Designing a nanobody against a Pam3 gp18-like baseplate plug protein

The target was an alphaproteobacterial protein containing a cyanophage Pam3 baseplate plug (gp18) domain, and the binder was a 123-residue nanobody.

Target sequence: MIEIPVIDAPDQELSVVLSDRRCTFRLRYNQTSDRWAFDLALDDQPVLCGRRIVVGRDLFEGLGLGLGILFALGGDDPGRDAFTTGSVRLYHAGLADVAVLSP

Starting nanobody: QVQLQESGGGLVQPGGSLRLSCAASGDDFSFSVVGWYRQAPGHQRELVAVKGSGGSTTYTESVKGRFTISRDNARKMVYLQMNSLKPEDTAVYYCNAEKFHLYGGDIYPDEYWGQGTQVTVSS

Computed backbone of the complex, before any changes:
């Protein structure tokens, strides 16, 4: 299980390897809503655009990717500084990690 | 109940080293993640390092190569080795542990925090 490090920029792109697949995230802050959304590409192929980041839910839900779960945890959905202050944290749990989580 | 207690903070010159310790007491040491956060005066609390139960680690960029998080499950301890300390590292450092629960598509944590230990880096 890893934390996805979000930097202090309102539009950013980061790449990580998850379950041997290159995942490219584009994270964008929407100033009007005070919320973040992301795009996802796998092996440079786009699979998702504009999914809003909400806390406490599987952000990979419905995609059938076989990569485990992506989720955000915090007291409220993330505002502009939430990731850099750590008030919201973005995690990836691989399939092996998910198998040992408590209900 | 789970309690976290930090130690090892203090005053150190730039370029120096400190090792922070966090003792967990209570039931068991089955946390999904353990970590260290810090808060400088006038700033929000920020992530320093996180270590998952599977052994993966994540560091904020400003501490990569200088800080090392470790855990000792048998002793119920979390550590932060801080090398090449800079004045910018001056903060109160907090130990954190979390148990994640998954039910359906819902994920939620039980969070545990220590009271903090002061680290001051000044010449």
């Amino acid at each position: 299980m890893i934390e996805i490090p979000v930097i202090d920029a309102p539009d950013q792109e980061l790449s990580v390897v998850l379950s041997d697949r290159r995942c490219t995230f584009r994270l964008r802050y929407n100033q009007t809503s005070d919320r973040w959304a992301f795009d996802l590409a796998l092996d440079d192929q786009p699979v998702l655009c504009g999914r809003r980041i909400v806390v406490g839910r599987d952000l990979f839900e419905g995609l059938g990717l076989g990569l485990g779960i992506l989720f955000a945890l915090g007291g409220d959905d993330p505002g502009r500084d939430a990731f850099t202050t750590g008030s919201v944290r973005l995690y990836h749990a691989g399939l092996a990690d998910v198998a040992v989580l408590s209900p | 109940q789970v309690q976290l207690q930090e130690s090892g903070g203090g005053l150190v010159q730039p370029g120096g080293s400190l090792r922070l310790s966090c003792a967990a007491s209570g039931d068991d040491f089955s946390f999904s993640v353990v970590g260290w956060y810090r808060q400088a005066p006038g700033h929000q609390r920020e992530l320093v390092a996180v270590k998952g139960s599977g052994g993966s680690t994540t560091y904020t960029e400003s501490v990569k190569g200088r800080f090392t998080i470790s855990r000792d499950n048998a002793r119920k301890m979390v550590y932060l080795q801080m090398n090449s300390l800079k004045p910018e590292d001056t903060a109160v450092y907090y130990c954190n542990a979390e148990k994640f629960h998954l039910y359906g598509g819902d994920i939620y944590p039980d969070e545990y925090w220590g009271q903090g230990t002061q680290v001051t880096v000044s010449s």

The site included the target's N-terminal M1, I2 and E3, strands bearing I69, F71, L73, R89 and Y91, a polar loop with G56, R57, D58 and E61, and the C-terminal stretch around L101. Nanobody positions are numbered sequentially, not by an antibody scheme. Every structure and binding outcome here was a computed prediction, and none was measured. Each variant was built from and compared with the current lead, initially the starting nanobody.

1. F100Y and Y103V changed CDR3, where F100 lay against target M1, F71, L73 and Y91, and Y103 only grazed target P103. In the prediction, this mutant looked like a large step backward. It could not be placed reliably on the target. A hydroxyl may have been costly in the largely nonpolar surroundings of position 100, though Y103V could also have contributed.

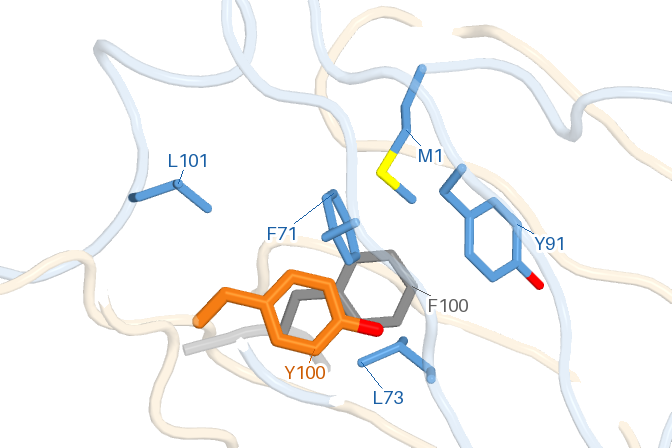
F100Y beside target M1, F71, L73, Y91 and L101, with the old side chain gray, the new one orange and target residues blue. Here and below, any dashes link polar atoms that lie close in one sampled model; the text counts only contacts that most of the models share.

2. I107S replaced a CDR3 isoleucine that touched target R57, I69, F71 and L73 and shared a backbone hydrogen bond with target G56. Under this substitution, predicted affinity moved downward. The new contacts were uncertain, but serine was probably too small and polar to cover that hydrophobic patch.

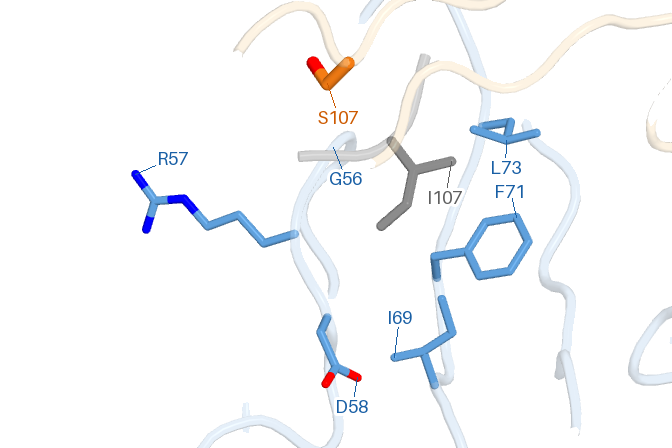
I107S among target G56, R57, D58, I69, F71 and L73.

3. T58V altered a CDR2 threonine that rested on target E3 and hydrogen-bonded to its backbone. With valine, modelled binding came out weaker than for the current lead. No dependable complex emerged. Valine has nearly the shape of threonine without its hydroxyl, which suggested that the hydrogen bond mattered.

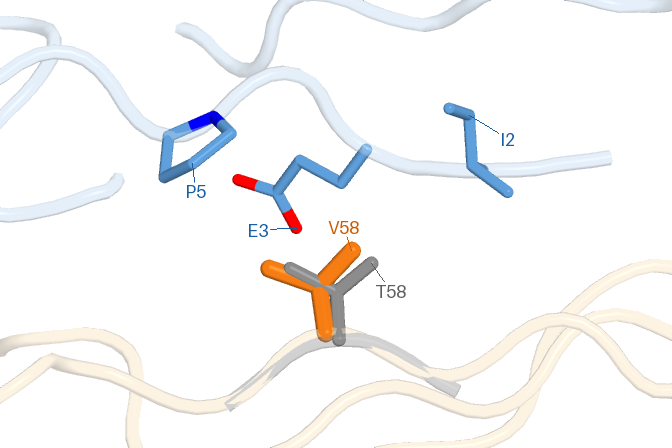
T58V laid onto the earlier design's pose, near target I2, E3 and P5.

4. T58Y was paired with L102W. T58 bonded to target E3, while L102 in CDR3 sat against target I69 and L101 and made a backbone hydrogen bond with target S102. The variant looked like a far worse binder than the current lead in the calculation. Its position was unresolved, but either large ring might have crowded a place suited to a smaller side chain.

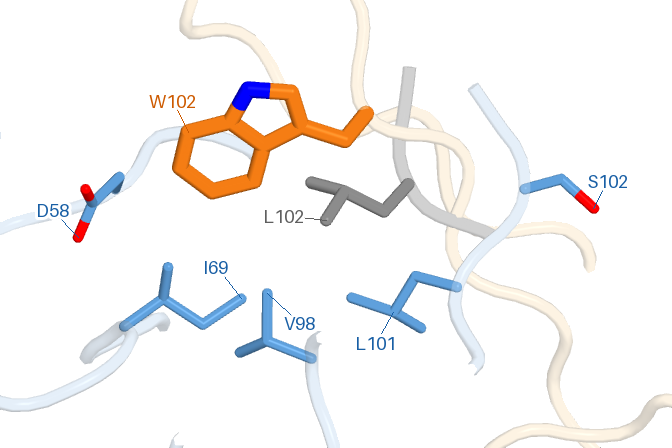
L102W with target D58, I69, V98, L101 and S102.

5. L102F and Y108R changed the leucine lying on target I69 and L101 and a CDR3 tyrosine with no consistent target partner. The modelled mutant looked like a step backward. Its contacts could not be assigned. A flat ring may have fitted less well than leucine, or Y108 may have helped shape the loop.

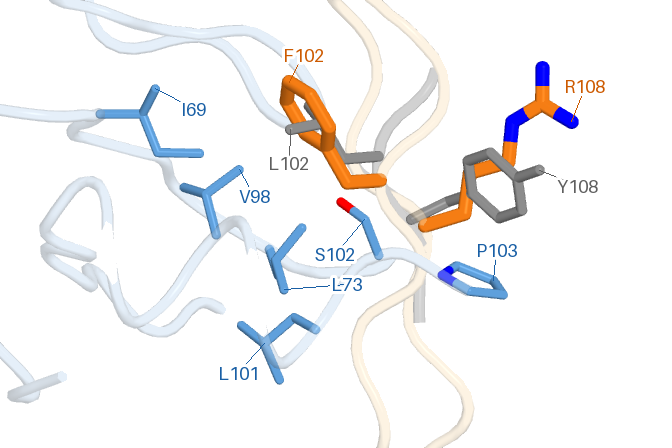
L102F and Y108R with target I69, L73, V98, L101, S102 and P103.

6. L102D and I107G replaced two side chains that together covered target I69, F71, L73 and L101. Under this pair, computed affinity fell steeply. No trustworthy arrangement was found. Aspartate would bring charge to a nonpolar surface, and glycine would remove packing and loosen the loop, so both were plausible causes.

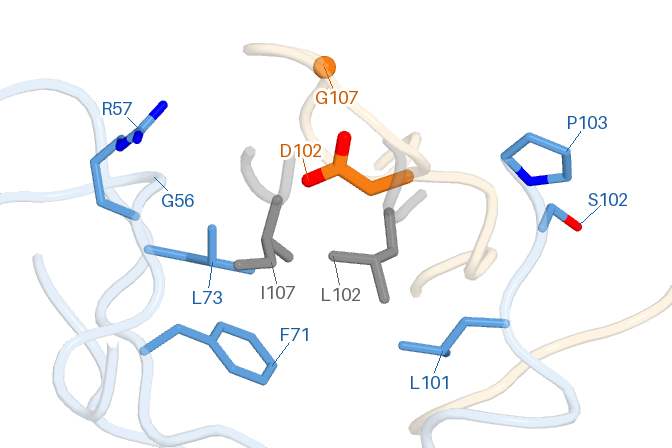
I107G and L102D overlaid on the earlier design's pose, with target G56, R57, F71, L73 and L101.

7. L102N and E111I changed the leucine on target I69 and L101 and a CDR3 glutamate that formed a salt bridge with target R89. With both, predicted binding came out much weaker than for the current lead. The geometry remained uncertain. Lost hydrophobic contact, a lost charge pair, or both could have been responsible.

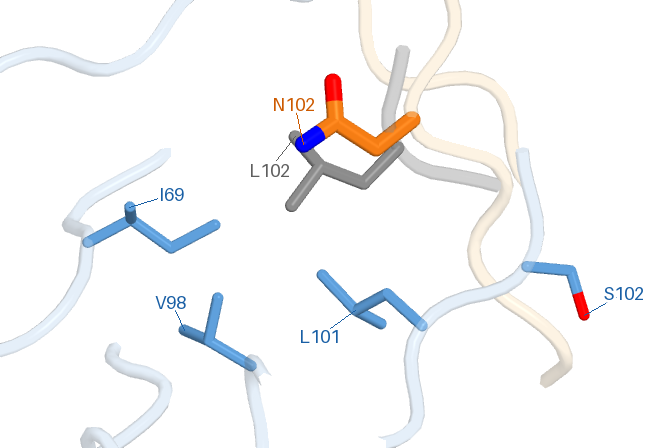
L102N near target I69, V98, L101 and S102.

8. I107T returned to the isoleucine lying across target R57, I69, F71 and L73. This variant was predicted to be a worse binder than the current lead. It gave no reliable structure. Threonine keeps isoleucine's branching but is shorter and polar, so this result, like that for serine, pointed to a need for nonpolar bulk.

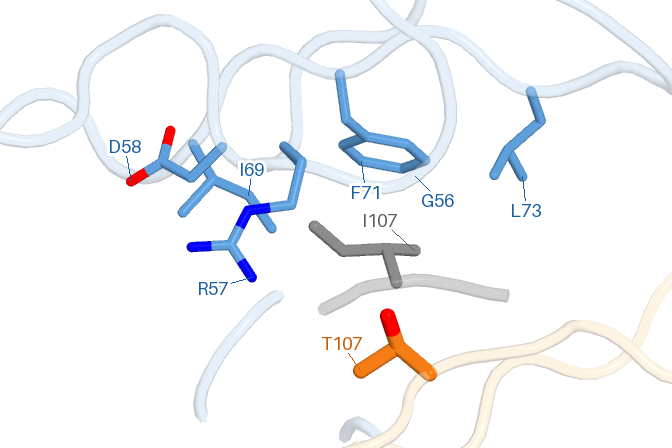
I107T placed on the earlier design's pose, with target G56, R57, D58, I69, F71 and L73.

9. G105H and P109W changed a CDR3 glycine, bonded backbone to backbone with target D58, and a proline resting on target L73. Honestly, the mutant looked like a wash in the prediction, and the lead was kept. H105 retained the backbone bond, added a hydrogen bond to target D58, and touched both it and target E61. W109 reached target L73 and G74. Elsewhere, binder F100 gained contact with target L101, and the backbone bond of binder L102 shifted from target S102 to L101. The added contacts did not explain the lack of gain.

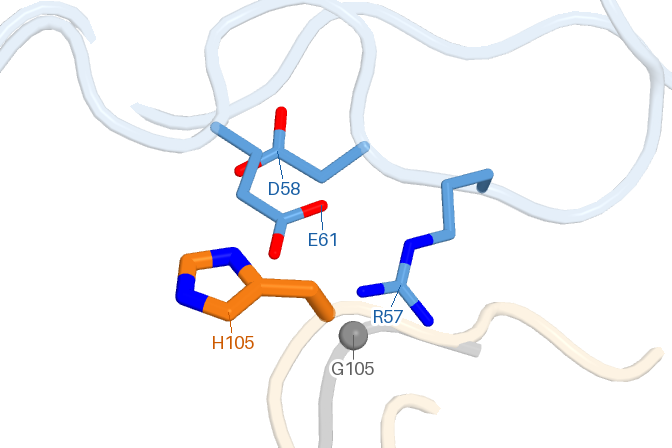
G105H beside target R57, D58 and E61.

10. T58D and Y108P replaced the threonine bonded to target E3 and the tyrosine that lacked a steady partner. Under these substitutions, expected affinity moved downward. The complex could not be modelled with confidence. Aspartate may have been repelled by target E3, and proline may have distorted the backbone next to binder I107.

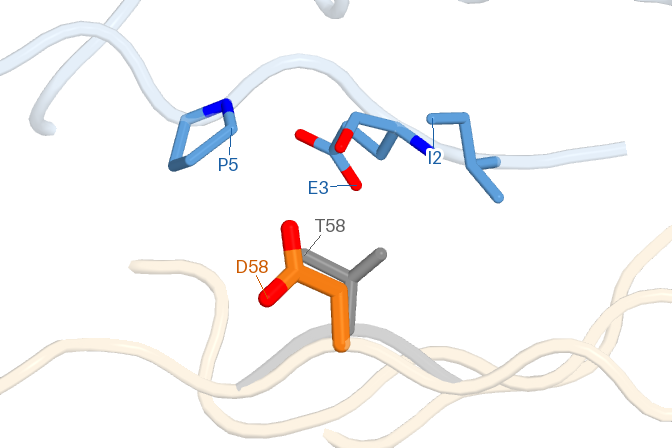
T58D superimposed on the earlier design's pose, with target I2, E3 and P5.

11. F100T and G105K changed the ring on target M1, F71, L73 and Y91 and the glycine bonded to target D58. With this pair, computed binding came out weaker than for the current lead. The new contacts were unclear. Threonine probably could not fill the ring's space, although the lysine's effect was not separable.

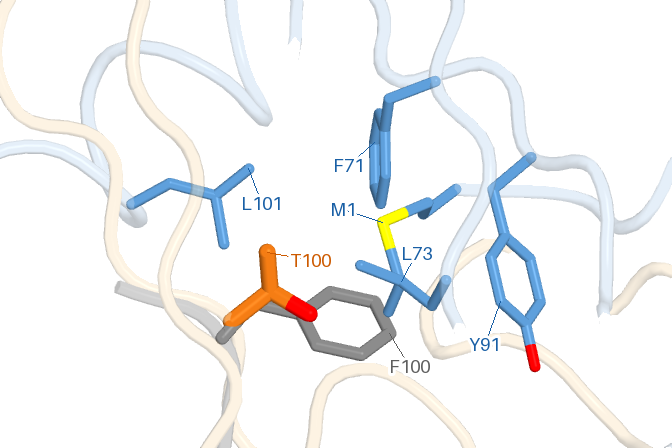
F100T among target M1, F71, L73, Y91 and L101.

12. V33W and E111Q altered a CDR1 valine touching target Y91 and the glutamate paired with target R89. The variant looked like a poorer binder than the current lead in the model. It had no well-defined placement. Tryptophan may have been too bulky, and neutral glutamine could not have kept the salt bridge.

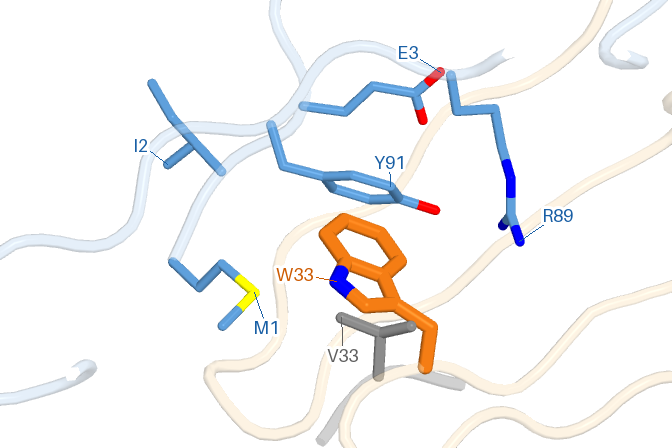
V33W with target M1, I2, E3, R89 and Y91.

13. S32V and H101V changed a CDR1 serine that brushed target L101 and a CDR3 histidine lying against target S102. By prediction, this mutant was a step backward. No reliable complex was obtained, and the modest original contacts offered little explanation.

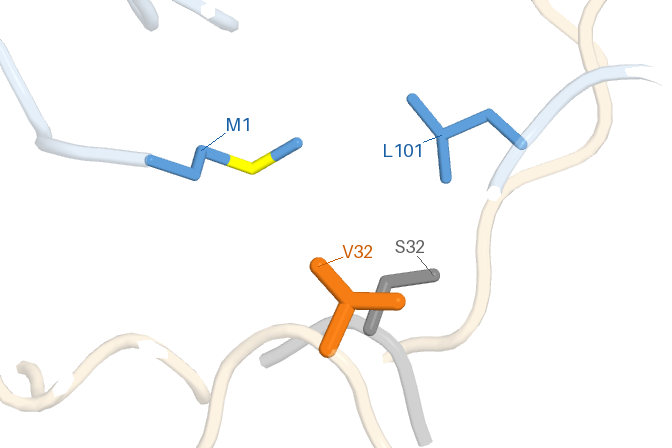
S32V near target M1 and L101.

14. L102F and G105R replaced the leucine on target I69 and L101 and the glycine beside target D58. Under the pair, modelled affinity dropped. The binding geometry was unresolved. Arginine might have been expected to suit the nearby acidic residues, and L102F had also appeared in variant 5, so suspicion fell on phenylalanine, though neither variant isolated it.

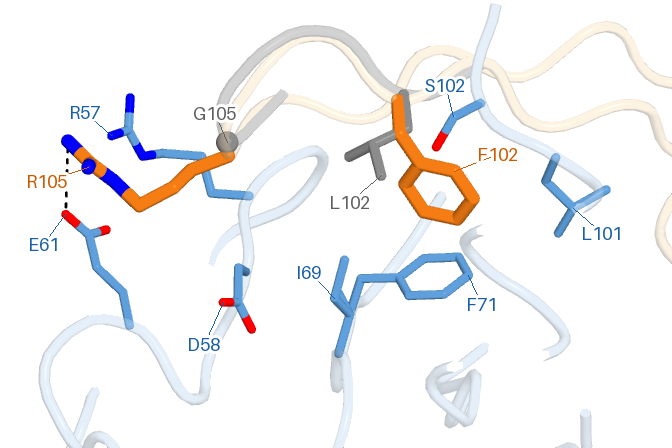
L102F and G105R with target R57, D58, E61, I69, F71, L101 and S102.

15. G52L added a side chain to a CDR2 glycine that scarcely reached target M1. With G52L, predicted binding came out far stronger than for the current lead, and this variant took its place. L52 nestled against target M1, I2 and Y91, while the backbone bond of binder L102 moved from target S102 to L101. The gain belonged to this single substitution, probably because leucine filled an empty space and buried nonpolar surface without sacrificing an existing side chain.

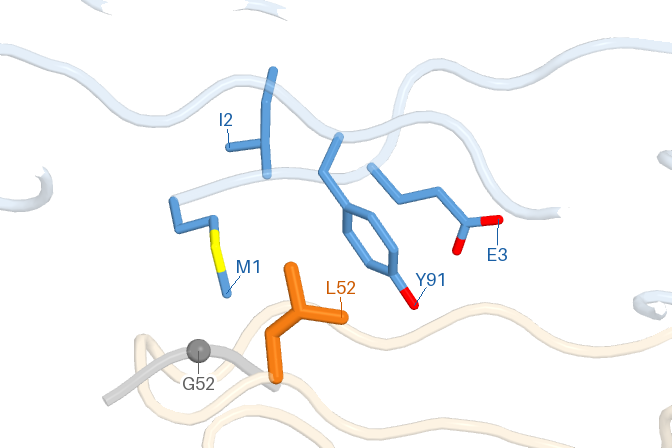
G52L beside target M1, I2, E3 and Y91.

16. V33A and G105S were made in the lead carrying L52. V33 touched target Y91, and G105 bonded to the backbone of target D58. The variant looked like a better binder in the prediction and became the current lead. A33 made no lasting target contact, whereas S105 kept the backbone bond and both touched and hydrogen-bonded to target E61. That bond may have helped, or alanine may have left more room for binder L52, but neither substitution could be credited alone.

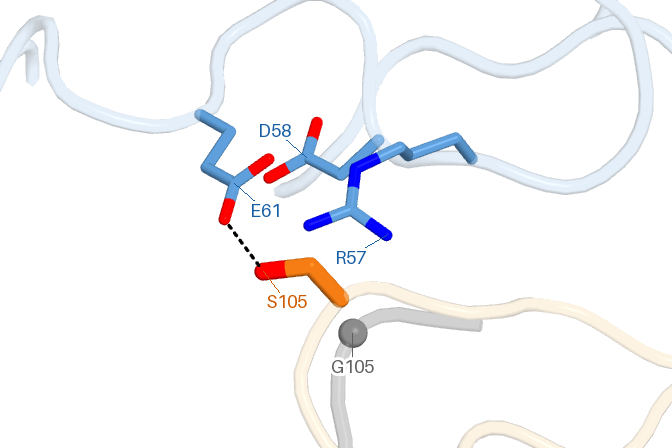
G105S with target R57, D58 and E61.

17. L102F and I107T changed this lead's leucine on target I69 and L101 and its isoleucine on target R57, D58, I69, F71 and L73. The computed result looked like a large step backward, and neither substitution was kept. The new contacts could not be established. As in variant 8, threonine probably weakened the hydrophobic packing, and phenylalanine may have added to the loss.

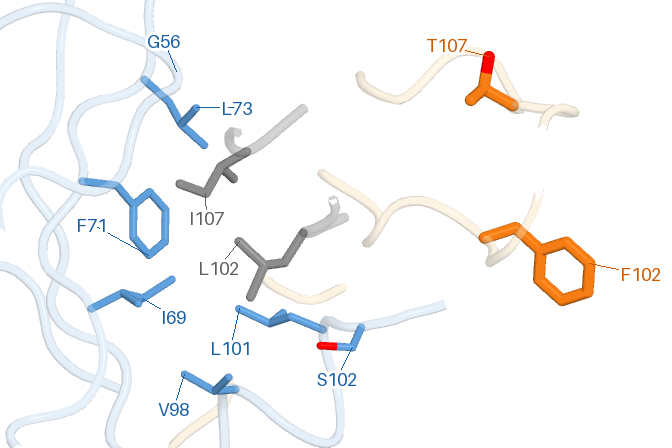
I107T and L102F laid onto the earlier design's pose, with target G56, I69, F71, L73 and L101.

The best design overall was variant 16, which carried V33A, G52L and G105S and was predicted to bind far better than the starting nanobody.

Final sequence: QVQLQESGGGLVQPGGSLRLSCAASGDDFSFSAVGWYRQAPGHQRELVAVKLSGGSTTYTESVKGRFTISRDNARKMVYLQMNSLKPEDTAVYYCNAEKFHLYGSDIYPDEYWGQGTQVTVSS

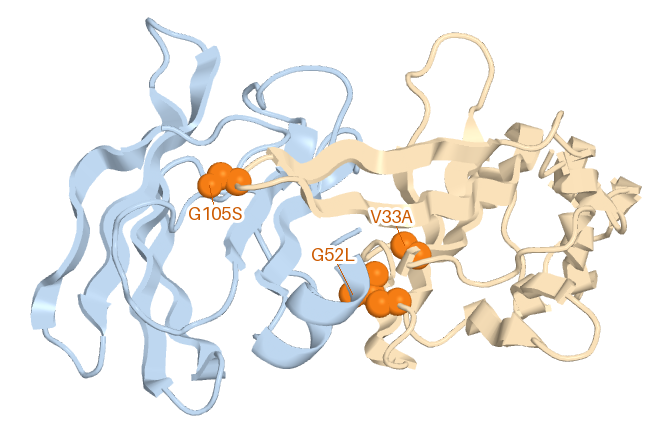
The whole final complex, with the target pale blue, the binder pale orange and side chains that differ from the start as orange spheres.

In the confidently modelled final complex, binder D106 formed a salt bridge with target R57, and framework residues Y37 and L47 hydrogen-bonded to the backbone of target G86 and T85, respectively. The starting salt bridges to target R89 no longer appeared, leaving their importance uncertain.

For this target, the predictions favored broad, closely fitted hydrophobic coverage. In CDR3, that meant phenylalanine at 100, leucine at 102 and isoleucine at 107, joined by P109, over target I69, F71, L73, Y91 and L101. In CDR2, it meant leucine at 52 against target M1, I2 and Y91. Small hydroxyl side chains appeared to suit the acidic edges, with binder T58 at target E3 and binder S105, introduced alongside the small A33, at target E61. The predictions disfavored smaller polar residues at binder position 107 and valine at 58. Less certainly, because the evidence came from paired substitutions, they also argued against replacing binder F100, L102 or E111, or putting a bulky ring at 33 or 58.